Q: The target is a PIN domain nuclease from Verrucomicrobiota: MNLLLDSNTVVWFLEGAPALSDKAANLIESLESRSMVSSVTPWELAVKTGLGKIRLPYRLDEEFDSALESMGFELIPLSRSALERTARLPGHHRDPFDRLLVAEAIEHGATLISPNEVFDHYGVKRVW

The starting antibody Fv, numbered sequentially along each chain, is: VH: EVQLQESGPSLVKPSQTLSLTCSVTGVSVTYFRRNWIRKFPGNKFEYMGYIRSERNAYYNPSLKSRISFTRDTSKNQFYLKLNSVTTEDTATYYCAIREFDIWGAGTTVTVSS VL: DVVMTQSPVSLPVSLGDQASISCRSSQSLLDDLGNNALHWFLQKPGQSPKLLIYKASNRASGVPDRFSGSGSGTDFTFKISRVEAEDLGVYFCFQDLQNPNTFGGGTKLEIK

Folding the sequences together gives this model.
């Protein structure tokens, strides 16, 4: 099963946070799961850190990439087809990171792992 | 190569606390569910629970008042403590990761006076 | 707790025979993603358990194709198409849908 993790899911998984639902955690940990992380997720985290909205105990450089690799998570490259798809998405919300995540989920046939119910409006499968 | 190894006492007296260590090599387990399982004489397994972090753990209700899990991420280890043991806690204790794909070799603990 | 009932308790075979083991759960192990949270392990004497089949029918890495699993919901079957000497030991079913996770009572595969 192809999974695409939103930024909160990545952060909460790395921390073992109670905010991560058991259902999400169990699905990510499943042997058959292919967990993907958008290349824009470290950018989104950097923006939130710079705005003081989050504080991370790790660097968003090679340290972050090593943490993803140690978990078997794949940092997926941003494709031109995903960008084109983002431009044509309905206007259900305005968060540019979320809109790109929707496009990437469609591109990869992936299930979004996110508590954000707005994704349900796009016809993508979401688990939380 | 990923390996798990349990360590601790092979003999514990009734009413004492059993302390076991699971050491992991070949992979970081800091972020994943780390499980404890025991096997009683007679081929009966009991799932004891898991730890993901200090704030994210599950304890089998049959053991909840007696059991705790901790971890040391810098050593890539996780730990089991079982208080107030009785002879009924005599078992082989295992740690496991990766949805039970990887198990330690097991350590047999006898509770006897 | 979800009760896992295996049968038979002991299964004597000759090498080359087909072997079949049943596992029933006291409640459905089918999750809302369409997966059966039922797994099969082998424990050989003096060894740790080895995962053979996960999610009812998927062979774990390195597991020979003579091992198979089937079933859904509450009724599951594990099969060995041709028993080899290395297959002897105790087989367990295991569910991880509900906490506490629970094991079956085991089936000892042994030579007649």
């Amino acid at each position: 099963m192809n999974l695409l993790l939103d930024s909160n899911t990545v952060v909460w998984f790395l921390e073992g946070a109670p905010a991560l639902s058991d259902k999400a955690a169990n699905l990510i940990e499943s042997l058959e799961s292919r967990s993907m992380v958008s290349s824009v997720t470290p950018w989104e985290l950097a923006v939130k850190t710079g705005l003081g909205k989050i504080r991370l105990p790790y660097r968003l450089d090679e340290e972050f990439d090593s943490a993803l690799e140690s978990m078997g998570f794949e940092l997926i490259p941003l494709s031109r087809s995903a960008l084109e798809r983002t431009a044509r998405l309905p206007g259900h919300h305005r968060d540019p990171f979320d809109r790109l995540l929707v496009a990437e989920a469609i591109e990869h046939g992936a299930t979004l792992i996110s508590p954000n119910e707005v994704f349900d409006h796009y016809g993508v499968k979401r688990v939380w | 190569e990923v390996q798990l190894q349990e360590s601790g006492p092979s003999l514990v007296k009734p009413s004492q606390t059993l302390s076991l260590t699971c050491s992991v090599t070949g992979v970081s387990v800091t972020y994943f569910r780390r499980n404890w399982i025991r096997k009683f004489p007679g081929n009966k397994f009991e799932y004891m629970g898991y730890i993901r972090s200090e704030r994210n753990a599950y304890y089998n209700p049959s053991l909840k008042s007696r059991i705790s899990f901790t971890r040391d991420t810098s050593k890539n280890q996780f730990y089991l403590k079982l208080n107030s043991v009785t002879t009924e806690d005599t078992a082989t204790y295992y740690c496991a990761i990766r949805e039970f794909d990887i198990w330690g070799a097991g350590t047999t603990v006898t509770v006897s006076s | 707790d979800v009760v896992m009932t295996q049968s038979p308790v002991s299964l004597p075979v000759s090498l080359g025979d087909q072997a079949s083991i049943s596992c029933r759960s006291s409640q459905s192990l089918l999750d809302d993603l369409g997966n059966n949270a039922l797994h099969w392990f082998l424990q050989k004497p003096g060894q740790s358990p080895k995962l053979l089949i996960y999610k009812a029918s998927n062979r774990a890495s390195g597991v020979p194709d003579r091992f198979s699993g089937s079933g859904s919901g509450t009724d599951f079957t594990f099969k060995i198409s041709r028993v080899e000497a290395e297959d002897l030991g105790v087989y367990f079913c295991f569910q991880d849908l509900q906490n506490p996770n629970t094991f079956g009572g085991g089936t000892k595969l042994e030579i007649k």

A: All structures and binding outcomes here come from computational prediction, not measurement.

Q: What happens with heavy R52S, S53L and D101L?

A: Predicted affinity is much lower, and the variant cannot be placed reliably. In the starting design, heavy R52 in CDR-H2 forms salt bridges with target D22 and E29 and hydrogen-bonds to N26. Heavy S53 bonds to the target's G16 backbone, and heavy D101 rests against target L31. Serine lacks arginine's charge and reach, which may contribute.

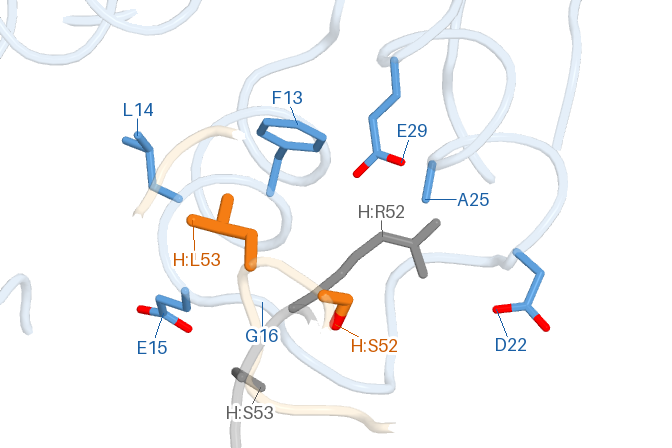
Heavy R52S and S53L overlaid on the earlier pose near target G16, D22 and E29, with old side chains gray, new ones orange and target residues blue. Throughout, dashed lines are the polar contacts of just the one model drawn; some don't hold up in repeat predictions, and the text doesn't count them.

Q: And heavy R52K and E99L with light Y54H?

A: The combination is computed to be unfavorable, with no dependable pose. Heavy E99 in CDR-H3 ordinarily contacts target S30 and bonds to the L31 backbone, which a leucine side chain cannot do. Light Y54, a framework residue, lies against target L31 and E32, and histidine offers a smaller ring. The start remains the running best.

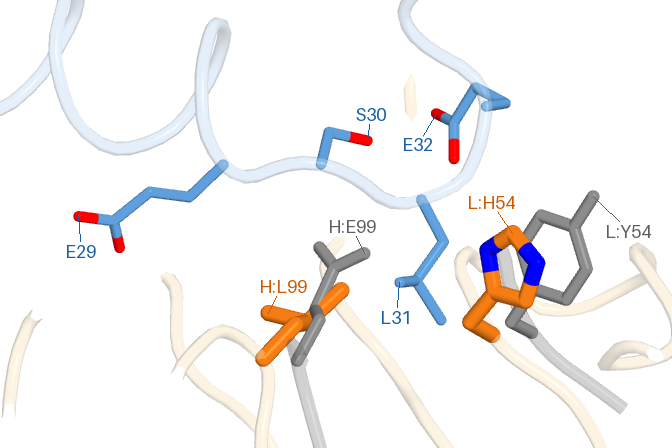
Heavy E99L and light Y54H beside target S30, L31 and E32.

Q: How do heavy T30N and F32I fare with light L33V?

A: Predicted affinity is higher, making this the running best. In CDR-H1, heavy N30 reaches target M71, where threonine had no consistent partner. Heavy I32 keeps phenylalanine's hydrophobic contacts with target F13 and M71 and adds a backbone hydrogen bond to E29. Light V33 retains target L27 and gains M1.

Elsewhere, heavy Y31 loses its packing against target F13, L14 and M71, while heavy Y50 bonds to target D22, heavy N56 bonds to the target's A17 backbone, and heavy R52 meets target A25. The smaller hydrophobic side chains may let the loops settle differently.

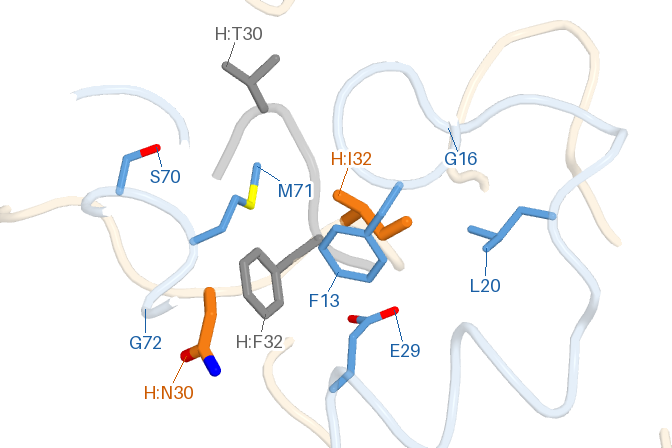
Heavy F32I and T30N near target F13, E29 and M71.

Q: What about adding heavy R33K and light N35L?

A: This pair is computed to be favorable and is carried forward. Like arginine, heavy K33 hydrogen-bonds to target N26 and, through backbone, to E29. Light L35 in CDR-L1 grazes target M1 and E32, where asparagine had no lasting contact, while light K55 loses its bond to target S30. These small differences do not clearly explain the gain.

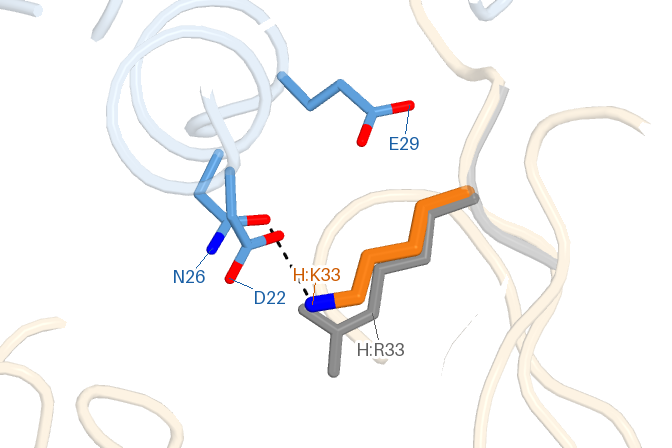
Heavy R33K beside target D22, N26 and E29.

Q: What follows from heavy S28R, V29S and R52N?

A: Predicted affinity falls far below the running best, and the placement is uncertain. Before the change, heavy S28 brushes target S70 and heavy V29 sits against it. Heavy R52 engages target D22, A25 and N26. Asparagine cannot supply its salt bridge, though altering CDR-H1 could also matter.

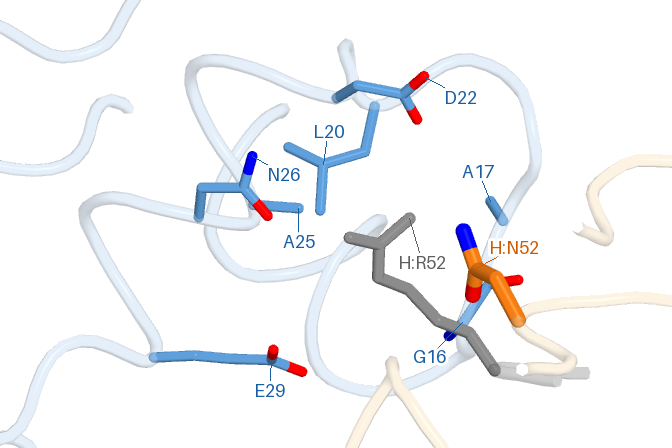
Heavy R52N near target D22, A25 and N26.

Q: And heavy S53L with light V33K?

A: They are computed to be strongly unfavorable, leaving no trustworthy pose. Leucine removes the hydroxyl of heavy S53 and adds bulk beside the target's G16 backbone. Lysine puts a charge where light V33 meets hydrophobic target M1 and L27. Either mismatch could be responsible.

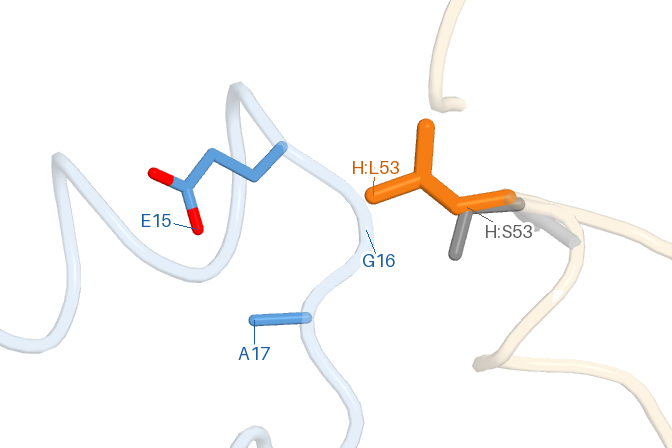
Heavy S53L superimposed on the earlier pose beside target E15, G16 and A17.

Q: What do heavy I32R and N56I do alongside light L35I?

A: Predicted affinity drops sharply, and no clear binding arrangement emerges. Arginine probably suits target F13 and M71 poorly compared with heavy I32. Isoleucine at heavy 56 lacks an amide to bond with the target's A17 backbone, while light L35I alters only a marginal contact.

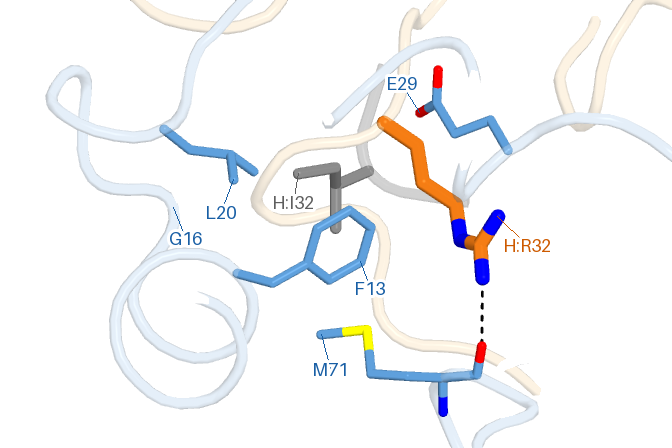
Heavy I32R near target F13, E29 and M71.

Q: How about heavy R52K with R98H?

A: The pair is computed to be very unfavorable, without a reliable pose. Heavy R98 only skims target L31, whereas heavy R52 bridges target D22 and N26. Lysine keeps the charge but lacks arginine's broad hydrogen-bonding group. That may matter, although an effect of histidine on CDR-H3 cannot be excluded.

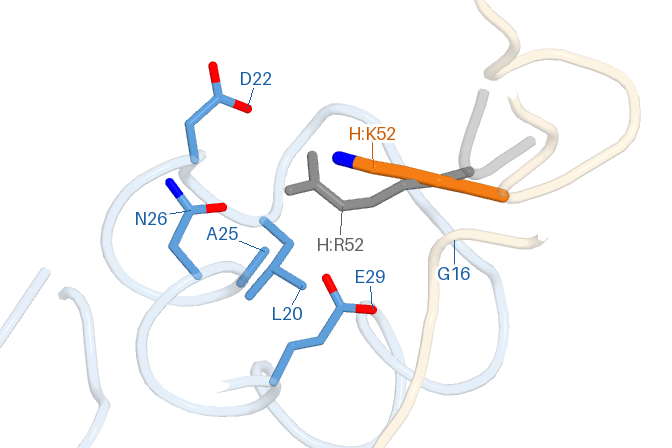
Heavy R52K near target D22, A25 and N26.

Q: What comes of heavy Y31D and Y50G?

A: Predicted affinity is far lower, and the model cannot settle on a placement. Heavy Y31 lightly contacts target E29 and M71, so aspartate could bring like charges together. Glycine at heavy 50 removes both the ring and the hydroxyl that bonds to target D22.

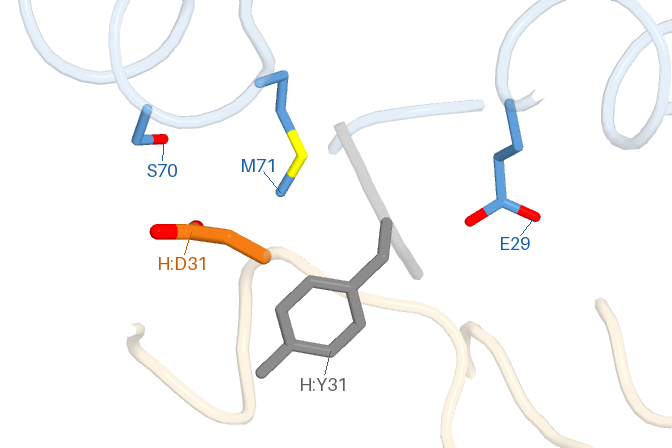
Heavy Y31D laid over the earlier pose near target E29, S70 and M71.

Q: And heavy Y31M, R55W and E99M?

A: These replacements are computed to be unfavorable. Heavy M31 reaches target F13 and G16, and heavy W55 meets target P18 as arginine did. Heavy M99 contacts target S30 and L31 but loses glutamate's backbone bond. Meanwhile, heavy I32 loses its hold on target F13, M71 and E29. The new packing may come at the expense of a more useful anchor.

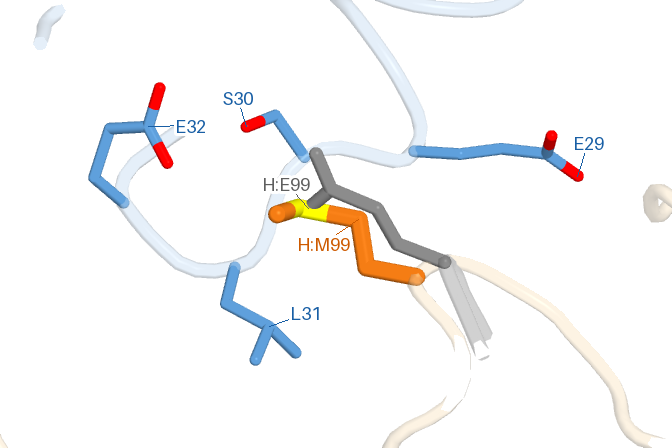
Heavy E99M beside target S30 and L31.

Q: What is the effect of heavy Y50D with light D96I?

A: Predicted affinity is much lower. The pose shifts, and neither new residue keeps a consistent contact. Heavy Y50 had bonded to target D22, which aspartate might repel, and light D96 had grazed target N26. Heavy Y31 gains target L14 and M71, and heavy N56 bonds to target D22, but heavy I32 again loses its partners.

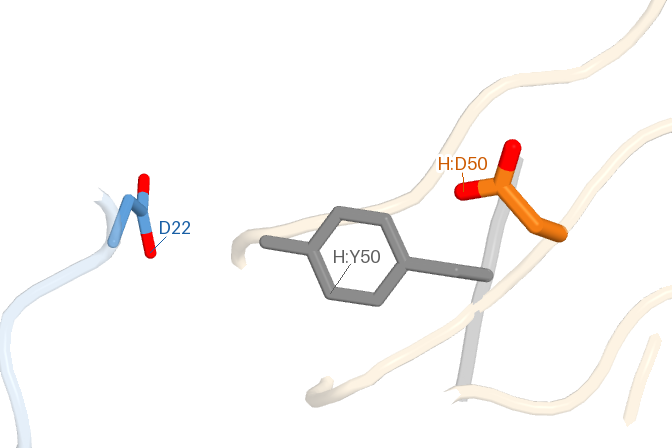
Heavy Y50D with target D22.

Q: What about heavy Y50F with light D32Q and N99G?

A: The set is computed to be strongly unfavorable, and its pose is unresolved. Phenylalanine keeps the ring of heavy Y50 but cannot hydrogen-bond to target D22. Glutamine gives up the salt bridge from light D32 to target K23, and glycine removes the light N99 side chain near target D22. Weakened pairing around D22 is one possible cause.

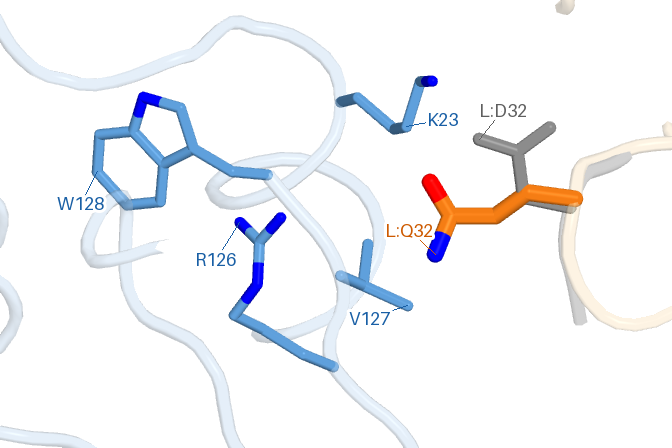
Light D32Q overlaid on the earlier pose near target K23 and V127.

Q: How does heavy E99A do with light D32Q and D96H?

A: Predicted affinity is higher, and this becomes the running best. Heavy A99 touches target L31, giving up glutamate's backbone bond and S30 contact. Light Q32 trades target K23 for V127, and light H96 in CDR-L3 lies more fully against target N26 than aspartate did. Heavy K33 gains a salt bridge with target D22, and heavy Y50 and R52 close in on that residue.

Removing these acidic side chains may ease the approach to an acidic surface. Light D32Q also belongs to the preceding variant, so its companions evidently matter.

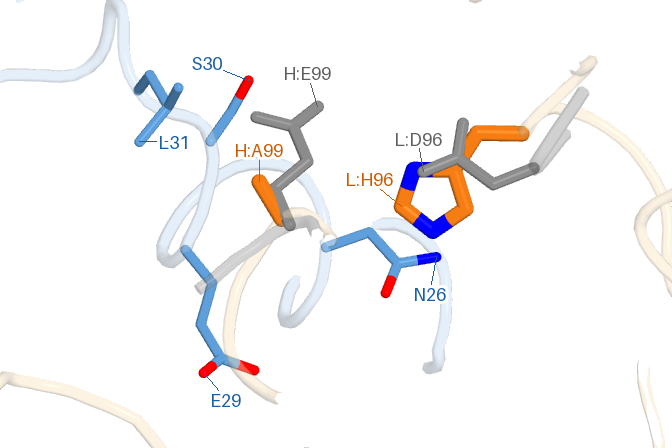
Heavy E99A and light D96H near target N26, S30 and L31.

Q: And heavy I32R with D101F?

A: Predicted affinity is far lower, with no credible placement. Arginine again brings charge to the hydrophobic patch at target F13 and M71. Phenylalanine might crowd the spot where heavy D101 meets target L31, so the cause remains ambiguous.

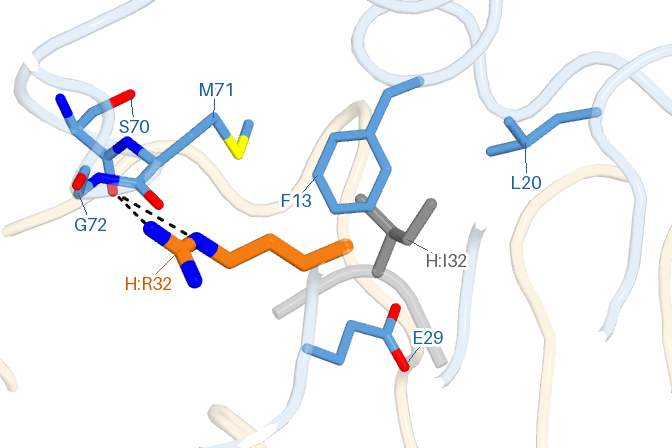
Heavy I32R near target F13 and M71.

Q: What happens with heavy R98N and light Y54R?

A: Together they are computed to be highly unfavorable, and the pose is uncertain. Heavy R98 makes only glancing contact with target E29, while light Y54 covers target L31 and E32. Arginine could in principle pair with E32, but losing the aromatic ring, or disturbing CDR-H3, may cost more.

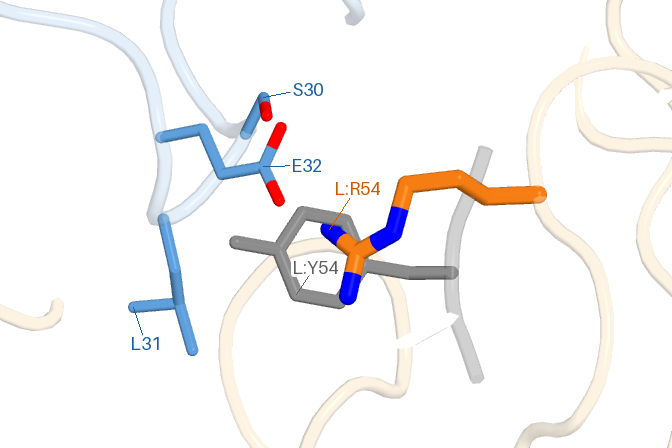
Light Y54R beside target S30, L31 and E32.

Q: Which design is best overall?

A: It carries heavy T30N, F32I, R33K and E99A with light D32Q, L33V, N35L and D96H. Its predicted affinity is much higher than the start's, and its interface is modelled with confidence.

Its sequence is: VH: EVQLQESGPSLVKPSQTLSLTCSVTGVSVNYIKRNWIRKFPGNKFEYMGYIRSERNAYYNPSLKSRISFTRDTSKNQFYLKLNSVTTEDTATYYCAIRAFDIWGAGTTVTVSS VL: DVVMTQSPVSLPVSLGDQASISCRSSQSLLDQVGLNALHWFLQKPGQSPKLLIYKASNRASGVPDRFSGSGSGTDFTFKISRVEAEDLGVYFCFQHLQNPNTFGGGTKLEIK

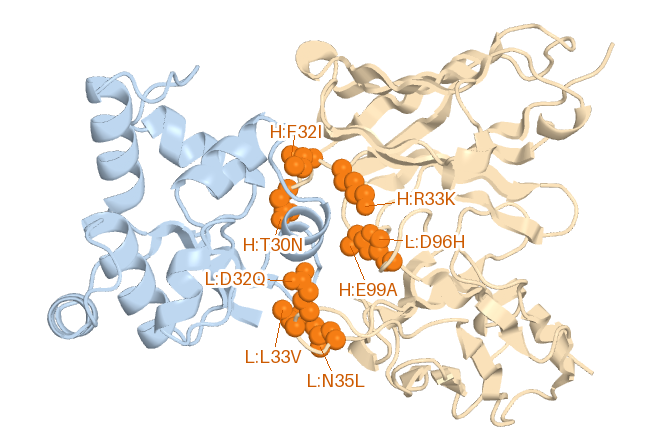
The final complex, with the target pale blue, the binder pale orange and side chains that differ from the start as orange spheres.

Q: What does this target want from a binder?

A: The predictions favor a polar network around target D22 and N26: positive heavy K33 and R52, the hydroxyl of heavy Y50, and light H96 and N99. They also favor compact hydrophobic residues, with heavy I32 against target F13 and M71 and light V33 against target M1 and L27. Small polar heavy S53 and N56 suit the target's backbone at G16 and A17. Around target L31 and E32, the preferred combination is small heavy A99, aromatic light Y54 and positive light K55.

Variants fare worse when they replace heavy R52 or Y50, light Y54 or heavy D101, put positive charge at heavy 32 or light 33, or put leucine at heavy 53. Every variant changes several positions, so these preferences are inferences from combinations.